Target, an HxlR-family transcriptional regulator from Bacteroidota (possibly a single domain of it): MEITHTKESCAASRRAIQDTLEVINGKWKLLILVTLLEKPLRFKELVREIGVTPRMLSKELQDMEMNKLISRTVYQTKPIAVEYAITEHGKTLNRVLEEIKNWGMSHRNKIMREE

Starting binder, a nanobody (VHH): EVQLLESGGGLVQAGDSLRLSCAASGRTDDIIATGWFRQAPGKEREFVAAIHLISGSTYYADSVKGRFTISRDNAKNTVYLQMNSLKPEDTAIYYCAALTDEDYIDPGVPSLYDYWGQGTQVTVSS

Modelled complex:
């Protein structure tokens, strides 16, 4: 139960939201997480599925790995292969992702219907 | 789609230094890593050095470690190879190459690189 919307409570809420945005910033991180919820994928599969440039994807994956949202698995093949997967920590965003999806669908329906 | 142009080669004496440049143009946002390879007459193309353009990680062949330094200027889409303490054994055509995916981690495997420059001659004489 939220007690009240005090000045301190509002500031704390803004800080919490800001902390979240620093982790999932940019256009791509949430899309990458949604895509990896289905199964682990290779780098080029992510490029194809999301439509992001290789350089931008590499940057986003590096950031997300540093924040422990995804893991990078190295297979001892010849040549050495790499695969990306969502971590248990990354999966804690699942409810957030679902609510963002639900809002996006509702928003899209509203805009399409008014046209 | 990606074009690579090497420059900075030439004729120098043993002990001298040279700096090679690899300028990328075209779809440069596809490039994730740049490598340098070299080929001496009658020998196979061999790995020299590579740099990952996002992480900054560098890789060197044992034969050049401590003498060569690879670096990048992402704003200019250019990668440099600083070659110090050059030896006659370093004489070769030097090629830069671009890697456009991260499905594999083998910077010394030429077949993984999608784009290649035309090469620049480095000749080290006594």
């Amino acid at each position: 139960m939220e007690i009240t919307h005090t000045k301190e409570s509002c500031a704390a809420s803004r800080r919490a939201i800001q902390d979240t945005l620093e982790v999932i910033n940019g256009k791509w991180k949430l899309l990458i997480l949604v895509t990896l919820l289905e199964k682990p994928l290779r780098f080029k599969e992510l490029v194809r599925e999301i439509g992001v440039t290789p350089r931008m994807l590499s940057k986003e994956l590096q950031d997300m790995e540093m924040n422990k949202l995804i893991s990078r698995t190295v297979y001892q093949t010849k040549p050495i292969a790499v695969e990306y997967a969502i971590t248990e920590h990354g999966k804690t965003l699942n409810r957030v992702l679902e609510e963002i999806k639900n809002w996006g669908m509702s928003h899209r329906n509203k805009i399409m219907r008014e046209e | 789609e990606v074009q690579l142009l090497e420059s900075g080669g030439g004729l120098v004496q043993a002990g001298d230094s040279l700096r090679l440049s690899c300028a990328a143009s075209g779809r440069t946002d596809d490039i994730i890593a740049t490598g340098w390879f070299r080929q001496a007459p009658g020998k196979e193309r061999e790995f020299v050095a590579a740099i990952h353009l996002i992480s900054g990680s560098t890789y060197y062949a044992d034969s050049v470690k401590g003498r060569f330094t690879i670096s990048r200027d992402n704003a200019k889409n250019t990668v440099y190879l600083q070659m110090n303490s050059l030896k006659p054994e370093d004489t070769a055509i030097y090629y830069c190459a671009a890697l456009t995916d991260e499905d594999y981690i083998d910077p010394g495997v030429p077949s993984l690189y999608d784009y290649w420059g035309q090469g620049t001659q480095v000749t080290v004489s006594s």

Residues are numbered sequentially along each chain, not by an antibody scheme. The site on the target comprised helical residues (Phe43, Lys44, Pro54, Arg55, Ser58, Lys59, Gln62), strand residues (Arg72, Ala81, Val82, Tyr84) and loop residues (Arg42, Thr53, Pro79, Ile80). The binder's CDR1 and CDR2 lay around target Arg55, while its CDR3 ran from target Phe43 to the segment spanning Pro79 to Val82. All structures and binding effects were computed from modelled interfaces, and none was measured. Each design was made by changing the running best, initially the starting binder.

## Design 1: D30I and I105V

Binder Asp30 in CDR1 rested against target Pro54. Ile105 in CDR3 lay against target Val82 and shared a backbone hydrogen bond with target Ile80. D30I with I105V was predicted to leave the binder's hold looser than that of the running best. The variant had no reliable pose, so its contacts could not be read. Removing a charge and shortening a nonpolar side chain were both possible causes.

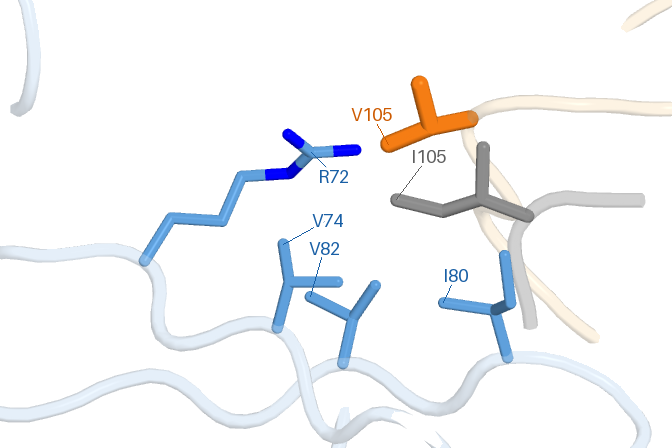
I105V laid onto the earlier design's pose near target Val74, Ile80 and Val82, with the old side chain gray, the new one orange and target residues blue. Dashes in these pictures mark polar contacts in a single prediction; some don't hold up in repeat predictions, and the text doesn't count them.

## Design 2: D101F and E102R

In CDR3, Asp101 touched target Phe43 and formed a salt bridge with target Lys44, while Glu102 touched Phe43 and hydrogen-bonded to target Ser58. In the D101F/E102R variant, the predicted hold was far weaker. No dependable binding geometry emerged. Removing two negative charges and adding a positive one probably suited this lysine- and arginine-rich surface poorly.

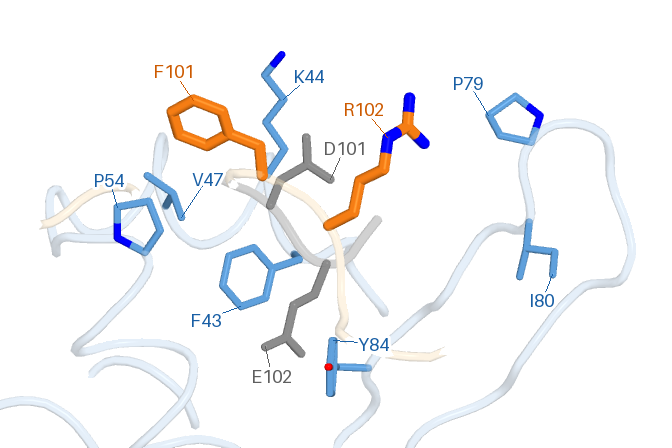
D101F and E102R with target Phe43, Lys44, Pro54 and Tyr84.

## Design 3: D101Y and Y104F

This design changed Asp101, the salt-bridge partner of target Lys44, together with CDR3 Tyr104, which lay against target Pro79, Ile80 and Ala81. Judged against the running best, the variant's modelled hold was much looser. Its placement was uncertain. Lost charge or added bulk at position 101 may have been responsible, as may the missing hydroxyl at 104.

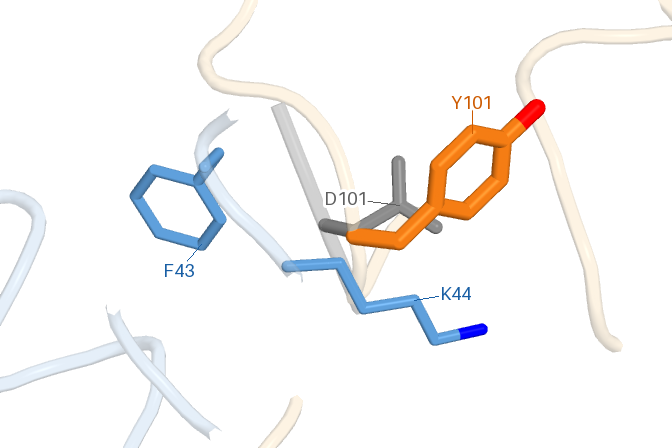
D101Y beside target Phe43 and Lys44.

## Design 4: I32L and Y104W

Binder Ile32 in CDR1 made nonpolar contact with target Phe43 and Pro54, and Tyr104 covered target Pro79 to Ala81. I32L with Y104W was predicted to disfavor complex formation. The model did not settle on a pose. Both changes preserved hydrophobic character, suggesting that shape mattered at one or both positions: leucine branches farther from the backbone than isoleucine, and tryptophan is larger than tyrosine.

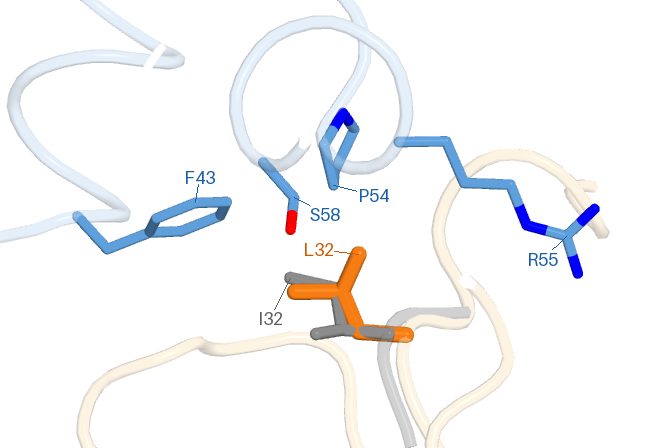
I32L near target Phe43, Pro54, Arg55 and Ser58.

## Design 5: Y104I

Only Tyr104 was changed, exchanging the ring that lay on target Pro79, Ile80 and Ala81 for a branched aliphatic group. The predicted binding outcome, compared with the running best, was a loss. Although no trustworthy pose was obtained, the effect belonged to this position alone. Together with the phenylalanine and tryptophan variants, it suggested that tyrosine offered a useful combination of ring size and hydroxyl group.

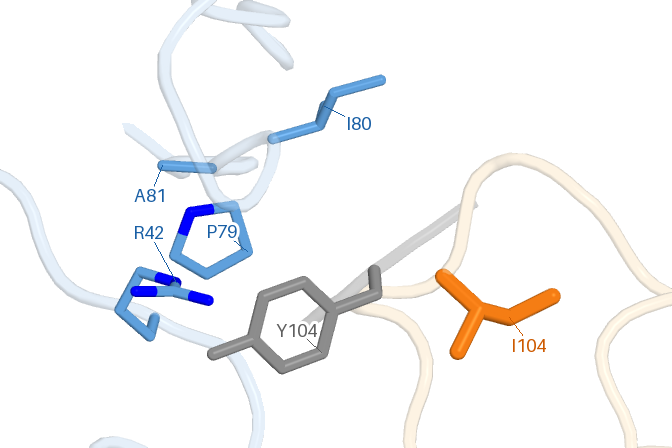
Y104I with target Arg42, Pro79, Ile80 and Ala81.

## Design 6: S55Q and D101G

Binder Ser55 in CDR2 only grazed target Gln62, and Asp101 touched target Phe43 and paired with target Lys44. In terms of predicted binding, S55Q with D101G was a step backward from the running best. The longer Gln55 packed against Gln62, but Gly101 retained only marginal contact with Phe43 and Lys44. Loss of the salt bridge may have outweighed the added contact.

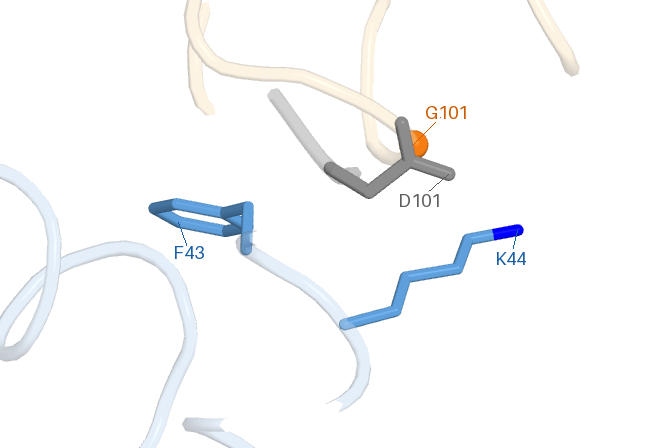
D101G beside target Phe43 and Lys44.

## Design 7: I54V

Binder Ile54 in CDR2 sat against target Arg55 and Lys59. I54V was predicted to leave the hold tighter than that of the running best. Val54 kept the contact with Lys59 and met target Ser58 in place of Arg55. Being one carbon smaller, valine may have let CDR2 sit more comfortably against this helix. The variant became the running best, and its modelled CDR3 contacts differed somewhat from those at the start.

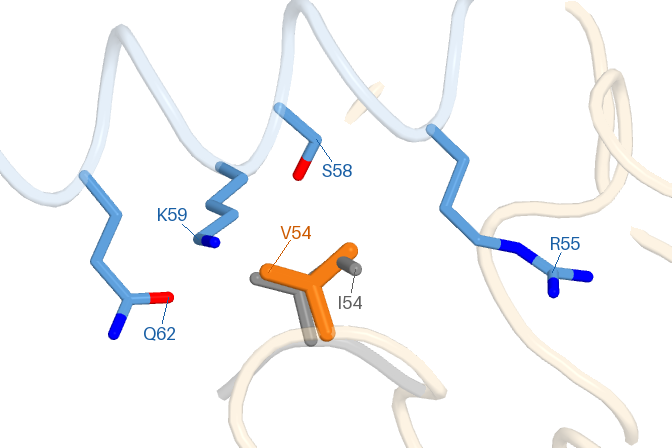
I54V among target Arg55, Ser58, Lys59 and Gln62.

## Design 8: D106N

CDR3 Asp106 had touched target Pro79 and Ile80 in the starting binder but had no consistent contact in the running best. In the D106N variant, the computed hold was essentially unchanged. Asn106 also stayed clear of the target, so the charge there was probably dispensable. Nearby, a hydrogen bond to target Ser58 passed from binder Asp103 to Glu102. The change was not kept.

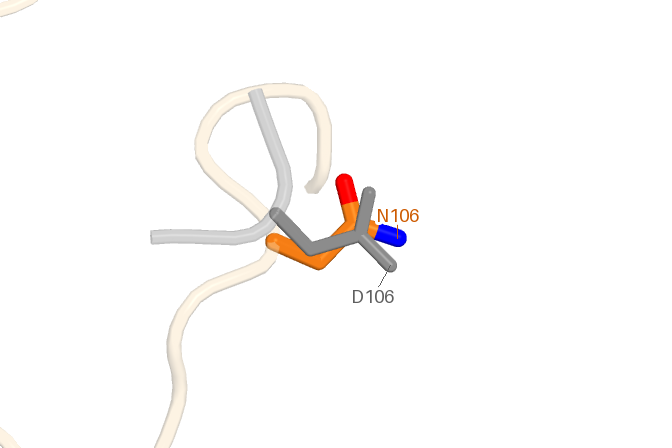
D106N, with no target residue close enough to be drawn.

## Design 9: T28R and D101M

CDR1 Thr28 hydrogen-bonded through its backbone to target Arg55, and Asp101 now only brushed target Phe43 and Lys44. Judged against the running best, the T28R/D101M variant's predicted hold was looser. Arg28 kept the backbone bond and Met101 lay against Lys44, but binder Glu102 lost contact with target Val82, and binder Tyr104 with target Val74. Both changes made the binder more positive, which may have been unfavorable at this basic site.

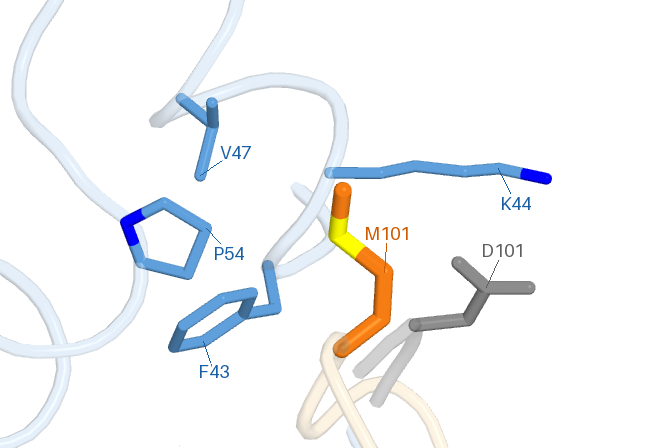
D101M with target Phe43, Lys44, Val47 and Pro54.

## Design 10: I32V and I105V

Binder Ile32 touched target Phe43 and Pro54, whereas Ile105 no longer had a persistent contact. I32V with I105V was predicted to favor complex formation, and the variant became the running best. Val32 touched only Pro54, and Val105 packed against target Val74 and Ile80. Binder Leu53 and Val54 gained contact with target Arg55, and Glu102 replaced Asp103 against Phe43. The smaller side chains may have allowed the loops to seat more closely. Neither change could be credited alone, and I105V had also been part of the weaker Design 1.

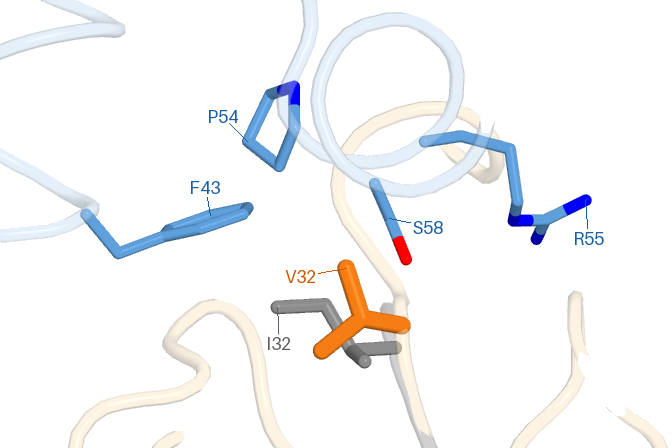
I32V near target Phe43, Pro54, Arg55 and Ser58.

## Design 11: T28I

Binder Thr28 engaged target Arg55 through a backbone hydrogen bond. The predicted binding outcome for T28I, relative to the running best, was a wash. Ile28 made the same bond, as Arg28 had, consistent with a contact that depended little on the side chain. Threonine was retained.

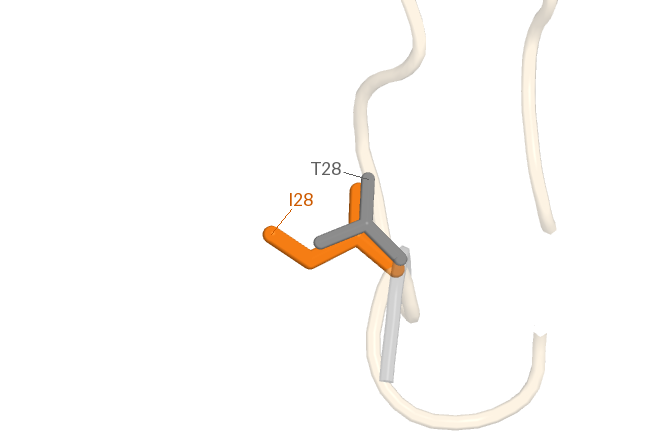
T28I, with no target residue near enough to appear.

## Design 12: Y104I and V105I

In the running best, Tyr104 formed a backbone hydrogen bond to target Arg72, and Val105 rested on target Val74 and Ile80. In terms of modelled binding, Y104I with V105I was a step backward. Ile104 scarcely reached Arg72, while Ile105 kept both contacts and added target Val82. Because Y104I had been unfavorable by itself, removal of the tyrosine was the likelier cause.

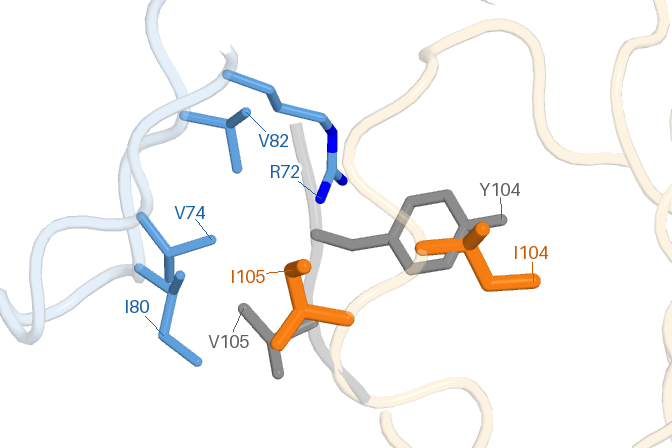
Y104I and V105I with target Arg72, Val74, Ile80 and Val82.

## Design 13: G108S and L112D

Neither Gly108 nor Leu112, both in CDR3, made lasting contact with the target in the running best. G108S with L112D left the predicted hold about as it was. The new residues likewise remained off the target, which probably explained the tolerance. Binder Asp103 lost its packing against target Arg42 and its hydrogen bond to the target Phe43 backbone, with no evident net cost. The pair was not carried forward.

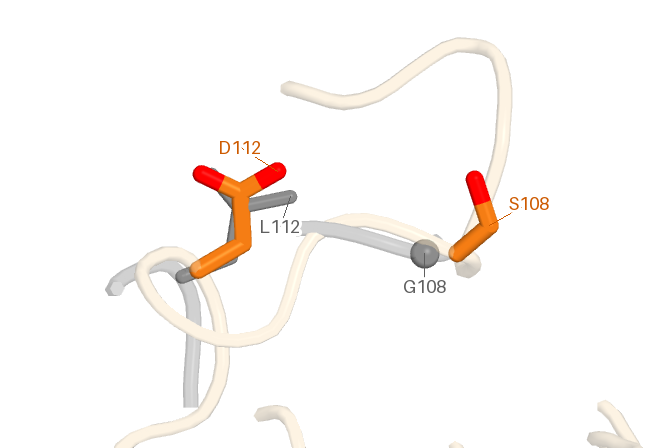
G108S and L112D, with no target residue within drawing range.

## Design 14: D29V and D30F

In CDR1, Asp29 touched target Thr53 and formed a backbone hydrogen bond with target Arg55, while Asp30 lay on target Pro54. In the D29V/D30F variant, the predicted hold was far weaker. The new residues preserved all of these contacts, and binder Val105 lost touch with target Ile80, which hardly accounted for so large a drop. The aspartates may have supplied longer-range attraction to the basic surface, an interpretation that also fitted Design 1.

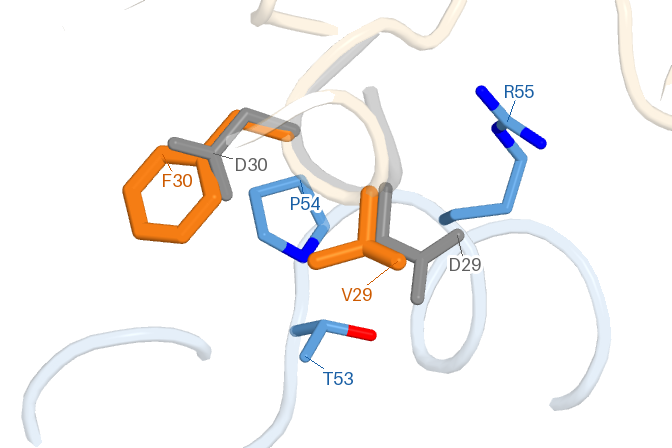
D29V and D30F beside target Thr53, Pro54 and Arg55.

## Design 15: D103G and G108S

CDR3 Asp103 packed against target Arg42, formed a salt bridge with it and hydrogen-bonded to the target Phe43 backbone. Binder Gly108 had no regular partner. Judged against the running best, the D103G/G108S variant's computed hold was firmer, and both changes were kept. Gly103 made backbone hydrogen bonds to target Arg42 and Val82, restoring contacts seen in the starting binder, while Ser108 stayed away from the target. Glycine's flexibility may have helped CDR3 align with the target strand, offsetting the lost salt bridge. D103G was the more plausible contributor, although it was never tested alone.

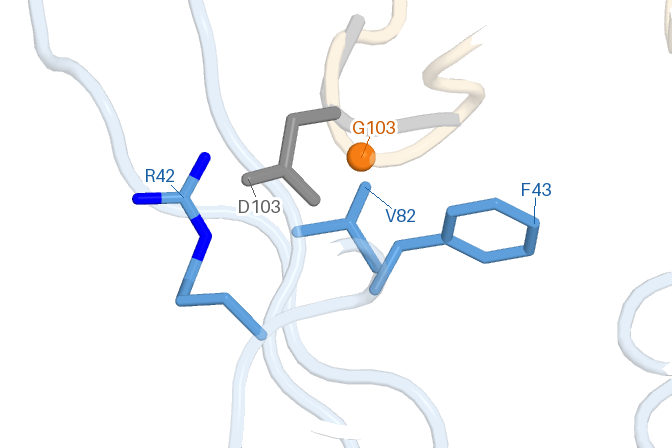
D103G with target Arg42, Phe43 and Val82.

## Design 16: V32L and D101N

Binder Val32 rested on target Pro54, and Asp101 on target Lys44. V32L with D101N was predicted to strongly disfavor complex formation, and it was discarded. No credible pose was found. Asparagine removed the charge at 101 with little difference in size, and leucine again moved the branch point at 32. Either could have been responsible, since both resembled changes in earlier weakened designs.

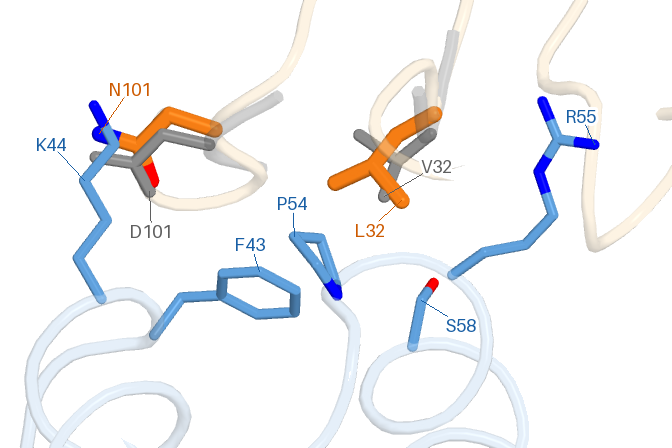
V32L and D101N with target Phe43, Lys44, Pro54, Arg55 and Ser58.

## Final design

The best design overall was Design 15, carrying I32V, I54V, D103G, I105V and G108S: EVQLLESGGGLVQAGDSLRLSCAASGRTDDIVATGWFRQAPGKEREFVAAIHLVSGSTYYADSVKGRFTISRDNAKNTVYLQMNSLKPEDTAIYYCAALTDEGYVDPSVPSLYDYWGQGTQVTVSS

It was predicted to bind far better than the starting binder, and its interface was modelled with confidence.

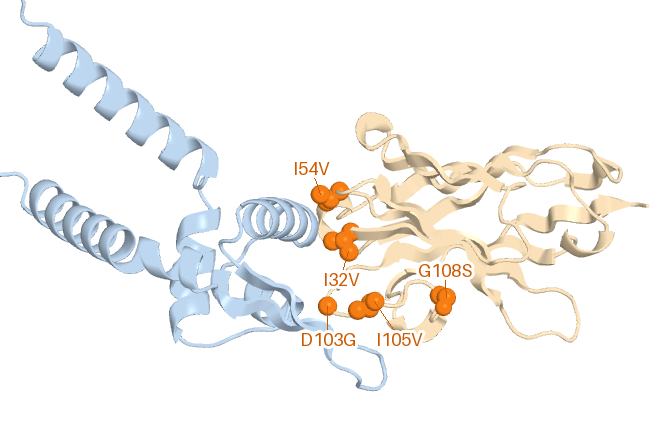
The final complex, with the target pale blue, the binder pale orange and side chains that differ from the start as orange spheres.

## What the predictions favored

Around target Pro54 and Arg55, the predictions favored CDR1 backbone hydrogen bonds from binder positions 28, 29 and 31, with compact valines at 32 and, in CDR2, at 54. Binder His52 and Glu102 hydrogen-bonded to target Ser58. Along target Pro79 to Val82, the preferred CDR3 sequence was Gly103, Tyr104 and Val105, combining backbone pairing with aromatic and small aliphatic packing. Position 106 and the side chain at 28 tolerated the single changes tried.

Acidic residues were favored at binder positions 29, 30, 101 and 102. Every design that replaced any of them was predicted to bind more weakly, although each carried two changes, and the preference did not extend to position 103. The predictions argued against replacing Tyr104, placing leucine at 32, or trading those acids for neutral, bulky or positive side chains, even where the local contacts appeared to survive.